Researcher: The target is the twitching motility protein PilT from Coriobacteriia.

Target sequence: MERYLLDANIFITSEHHIPQDIFESFWLELGNTLESGVAVLHQTVVDELKRKKDPLVDWIGSLDGVEAMPASDKTLEKYLEVCAWADGQSYEPRALREFKDETRADAWLCAEALASNLTLVTYETPSNSLKRVKIPNVCEGLGARHVDGFDFMRAQGFRF

Starting minibinder: SLEEKIKDVLEKMKDPFSPDEIEEILEVAKEVNPSVILRFIKRNKDNPSKIKRFIKKIKRRLSR

Modeller: Every structure and outcome here is a computed prediction about the interface, with nothing measured.

Researcher: V32F in the binder would impair recognition of the target. True?

Modeller: True, predicted recognition is severely impaired. V32, in the binder's second helix, nestles against target L80, C83 and A84, while its backbone hydrogen-bonds to target K100. With phenylalanine, no reliable binding arrangement emerges, probably because the ring is too large for that space.

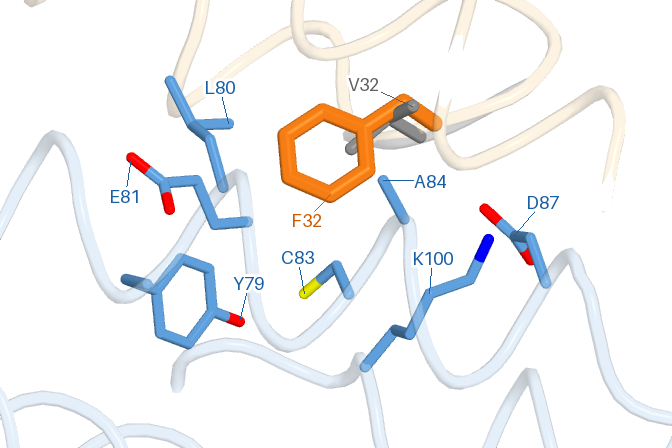
V32F laid onto the baseline pose near target L80, C83 and A84, with the old side chain gray, the new one orange and target residues blue. Each close-up shows one of several predicted models, with close polar atoms joined by dashes; the text counts only contacts that most of the models share.

Researcher: Is K57F a stronger binder, a weaker one, or no different?

Modeller: Much weaker, by prediction. K57, in the fourth helix, forms a salt bridge with target E81. Phenylalanine still touches E81 but cannot pair with its charge, and binder F54 loses contact with E81 too. Either the missing charge or the added bulk could be responsible.

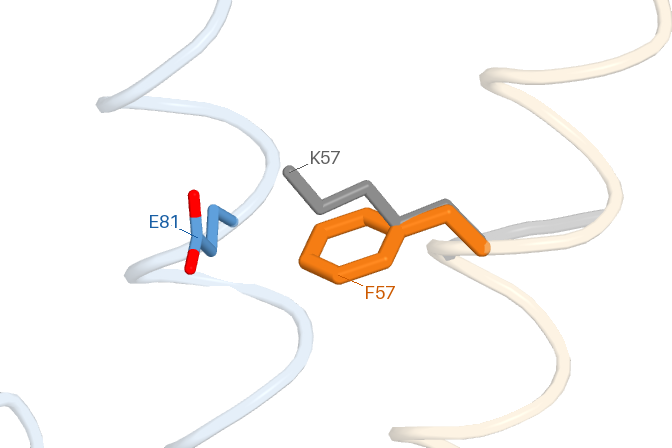
K57F beside target E81.

Researcher: Does V36F damage binding?

Modeller: It does; predicted binding suffers badly. V36, in the third helix, sits among target L76, Y79 and L80, a hydrophobic patch suited to valine. The variant cannot be placed on the target with confidence, which suggests the ring crowds this spot.

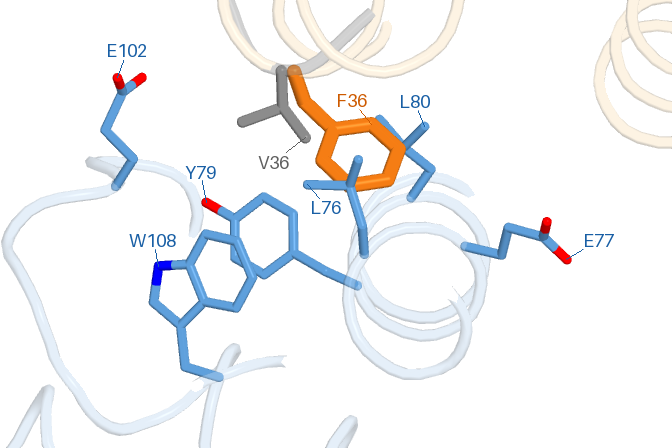
V36F laid onto the baseline pose near target L76, Y79 and L80.

Researcher: Suppose I say E31K impairs recognition.

Modeller: Not true; predicted recognition stays steady. Position 31, in the second helix, hydrogen-bonds to target K100 through its backbone, which lysine does just as glutamate did. The reversed charge finds no new partner, and the starting design remains the baseline.

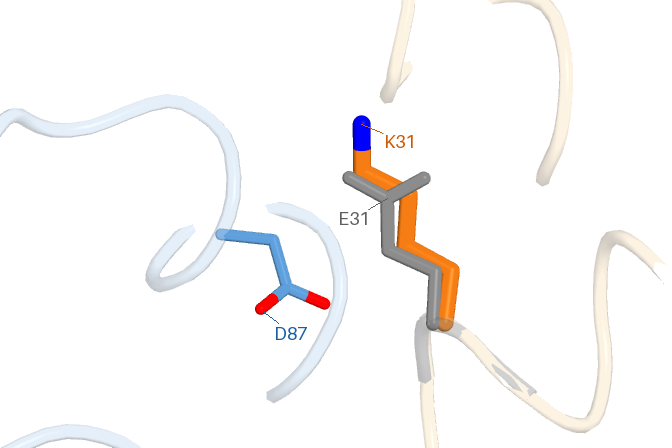
E31K near target D87.

Researcher: Where does F54E fall: stronger, weaker or unchanged?

Modeller: Weaker, in the prediction. F54, in the fourth helix, lies across target E77, L80 and E81. Glutamate still touches E77 but gives up L80 and brings a negative charge close to both target glutamates. E81 also loses its contact with binder I58 and its salt bridge with binder R61. Repulsion and lost packing probably both contribute.

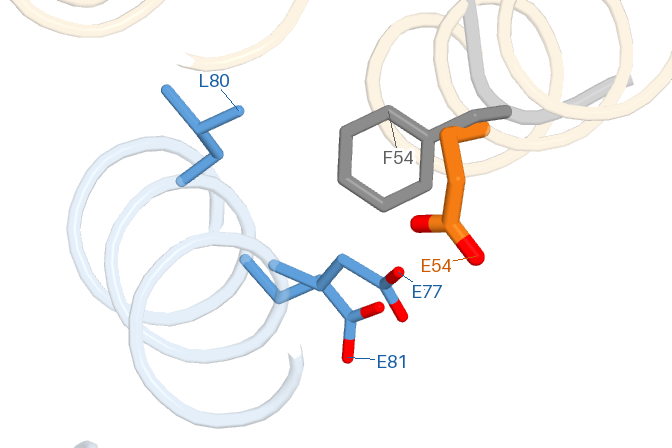
F54E with target E77, L80 and E81.

Researcher: Would F54N harm binding?

Modeller: It would; modelled binding suffers. Asparagine only grazes target E77. Binder I58 loses touch with target E81 and A84, and binder E31 ends up near the similarly charged target D87. Since a neutral residue at 54 also does worse, losing the ring's broad nonpolar surface seems costly in itself.

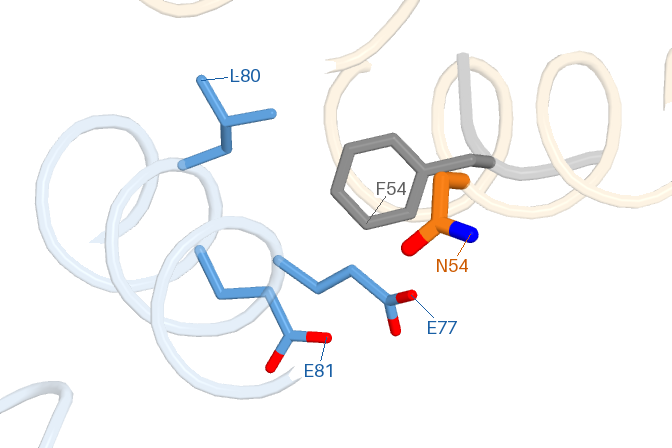
F54N with target E77, L80 and E81.

Researcher: True or false: F54Y impairs recognition.

Modeller: True, and the predicted loss is large. Tyrosine adds only a hydroxyl to the ring covering target E77, L80 and E81, yet no dependable complex emerges. The hydroxyl may lack room or a hydrogen-bonding partner, though there are no new contacts to confirm that.

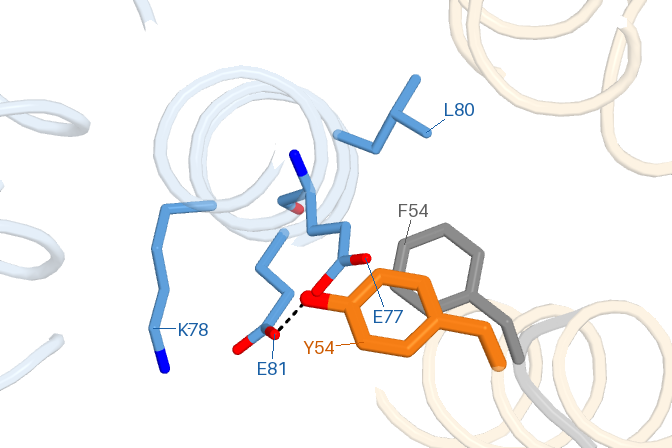
F54Y with target E77, K78, L80 and E81.

Researcher: How would you sort S35V: stronger, weaker or no change?

Modeller: A far weaker binder, as modelled. S35, in the third helix, hydrogen-bonds to E102 in a target loop. Valine touches E102 but has no hydroxyl to offer. The binder settles differently: its F40 gains contact with target D73 and L76, and its R43 bonds to the backbone of target A71, but binder residues 31 to 33 lose their hydrogen bonds to target K100. Serine's small polar side chain appears to help hold this edge in place.

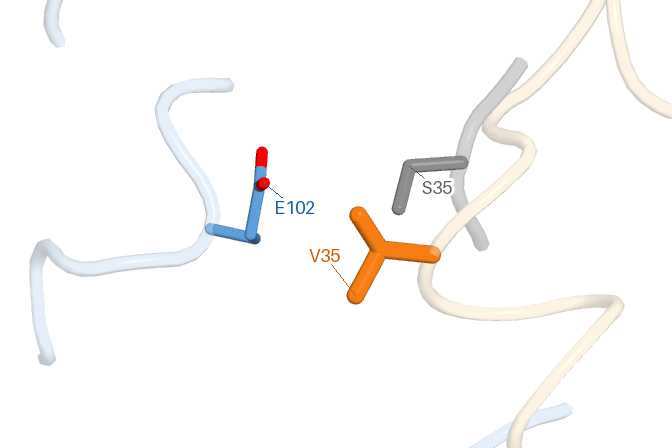
S35V beside target E102.

Researcher: Assess whether I58M damages binding.

Modeller: It does; computed binding declines. I58, in the fourth helix, rests against target L80, E81 and A84. Methionine keeps L80 and E81 but misses A84, and binder F54 lets go of E81. An unbranched, flexible chain may fill this space less snugly.

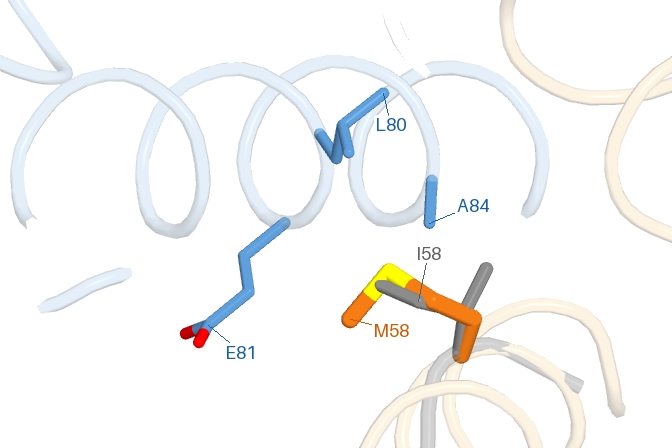
I58M with target L80, E81 and A84.

Researcher: F40M would impair recognition. Is that so?

Modeller: Yes, predicted recognition drops sharply. F40, in the third helix, spans target E77 and L80, whereas methionine reaches only L80. The flat ring probably covers the target helix better, although that contact change is modest for so large a drop.

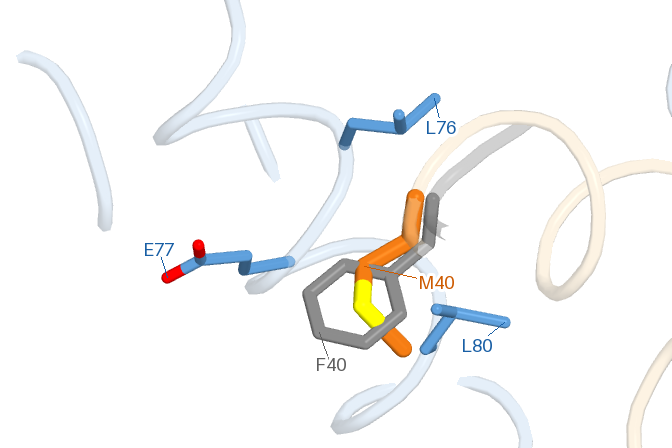
F40M with target L76, E77 and L80.

Researcher: Stronger, weaker or no change for K57G?

Modeller: Essentially no predicted change, so the baseline stays. Glycine loses the salt bridge to target E81 and makes no lasting contact. The binder repositions, giving up its hydrogen bonds to target K100, while its N33 picks up target L80 and E102 and its F40 reaches target D73. Those gains may offset the losses. Since the charge can go, the trouble with K57F more likely came from the ring.

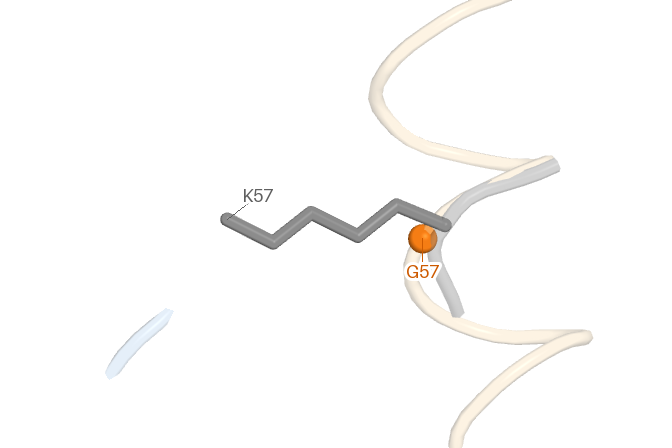
K57G with the old binder laid onto the new pose, and no target residue close enough to draw.

Researcher: Does binding suffer with I58L?

Modeller: It doesn't; predicted binding improves, and I58L becomes the baseline. Leucine touches target L80, E81 and A84 just as isoleucine did, and binder F40 now reaches target L76 as well. Branching farther from the backbone may let the helices fit together better. Unlike methionine, leucine also retains A84.

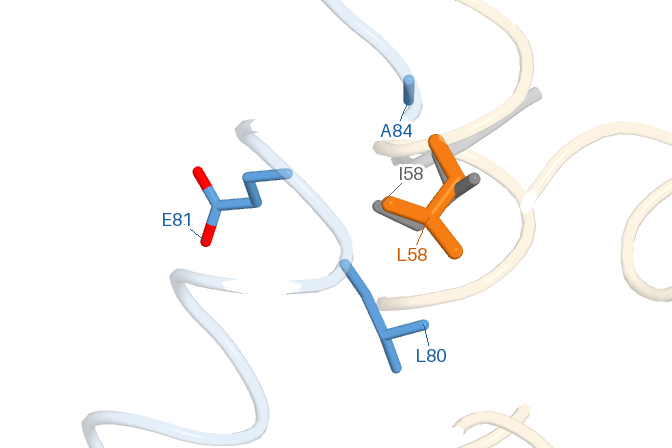
I58L with target L80, E81 and A84.

Researcher: On that baseline, E31R would impair recognition. True?

Modeller: Not true; recognition is predicted to improve, and the baseline becomes E31R/I58L. Arginine keeps the backbone bond to target K100, and now leans against target D87 and forms a salt bridge with it. Binder N33 gains packing against target Y79, while binder V32 loses its backbone bond to K100. Lysine made no such bridge, so arginine's reach and broad charged tip may matter, although lysine was tried without L58.

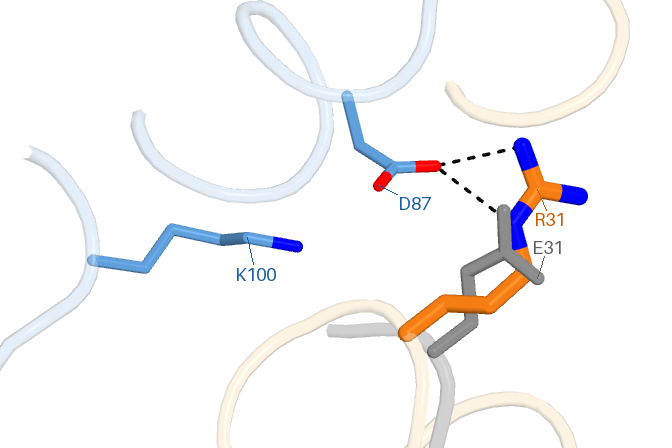
E31R with target D87 and K100.

Researcher: Which bin takes R43W: stronger, weaker or unchanged?

Modeller: Weaker, according to the prediction. R43, in the third helix, forms a salt bridge with target D73. Tryptophan lies against D73 and L76 instead, and that packing apparently cannot make up for the charge pairing.

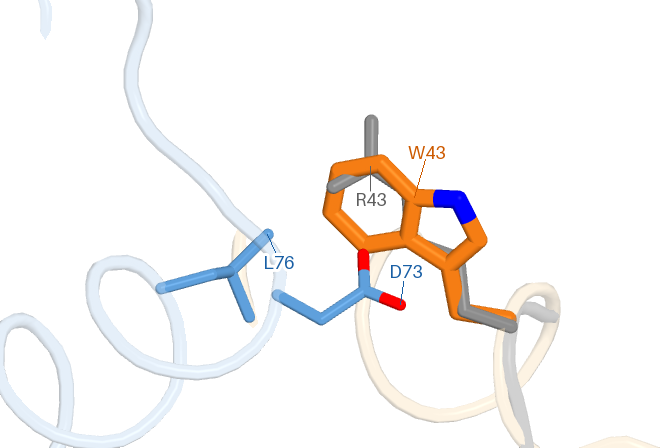
R43W with target D73 and L76.

Researcher: Is F54P damaging to binding?

Modeller: It is; expected binding suffers. Proline touches only target E77, abandoning L80 and E81. Binder K50 loses its salt bridge to E77, and binder N33 loses its hydrogen bond and packing with target Y79. Proline lacks the aromatic surface and may also distort the fourth helix.

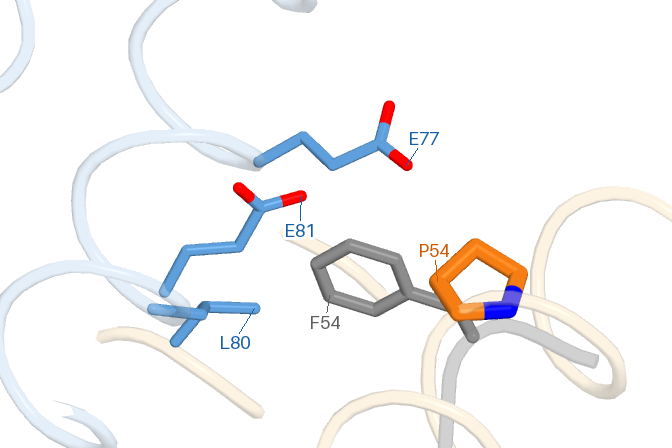
F54P with target E77, L80 and E81.

Researcher: K57R would impair recognition. True or not?

Modeller: Not true; modelled recognition stays about level, so the substitution is not kept. In this baseline, K57 pairs with target E81 but also sits near the positive target K78. Arginine keeps the salt bridge and avoids K78, yet loses the packing against E81. As with glycine, the net effect is negligible.

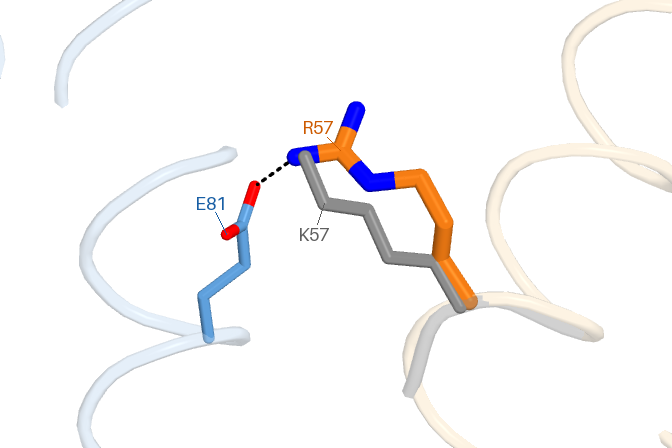
K57R beside target E81.

Researcher: Which design comes out best overall?

Modeller: E31R/I58L, which is predicted to bind far better than the starting design, with a confidently modelled interface.

Final sequence: SLEEKIKDVLEKMKDPFSPDEIEEILEVAKRVNPSVILRFIKRNKDNPSKIKRFIKKLKRRLSR

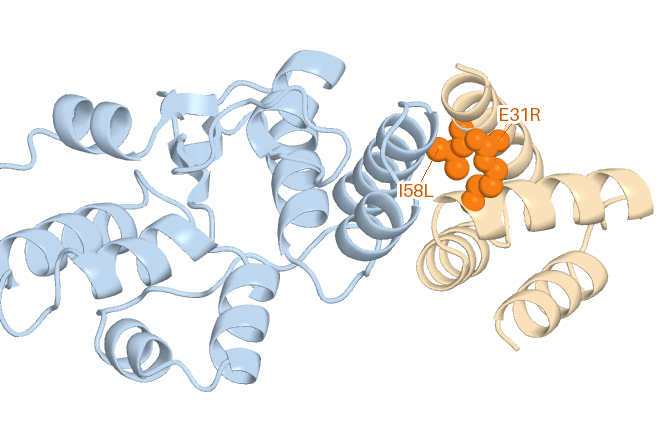
The final complex, with the target pale blue, the binder pale orange and the substituted side chains R31 and L58 as orange spheres.

Researcher: So what does this target want from a binder?

Modeller: The predictions favor a closely fitted hydrophobic surface over the target helix bearing L76, Y79, L80 and A84. On the binder, that means compact valines at 32 and 36, phenylalanines at 40 and 54, and leucine at 58, ahead of isoleucine and methionine.

Around that core, they favor positive side chains facing the target's acidic residues: R31 with D87 and R43 with D73. K50 and R61 pair with target E77 and E81, though neither was varied. At the target loop, binder S35 supplies a hydroxyl for E102, and binder R31 and N33 hydrogen-bond to K100. Position 57 is more forgiving, accepting lysine, arginine or glycine.

The predictions argue against phenylalanine at 32, 36 or 57, methionine at 40 or 58, and trading the polar contacts at 35 or 43 for hydrophobic ones. Position 54 looks especially particular: every replacement tried does worse, even tyrosine.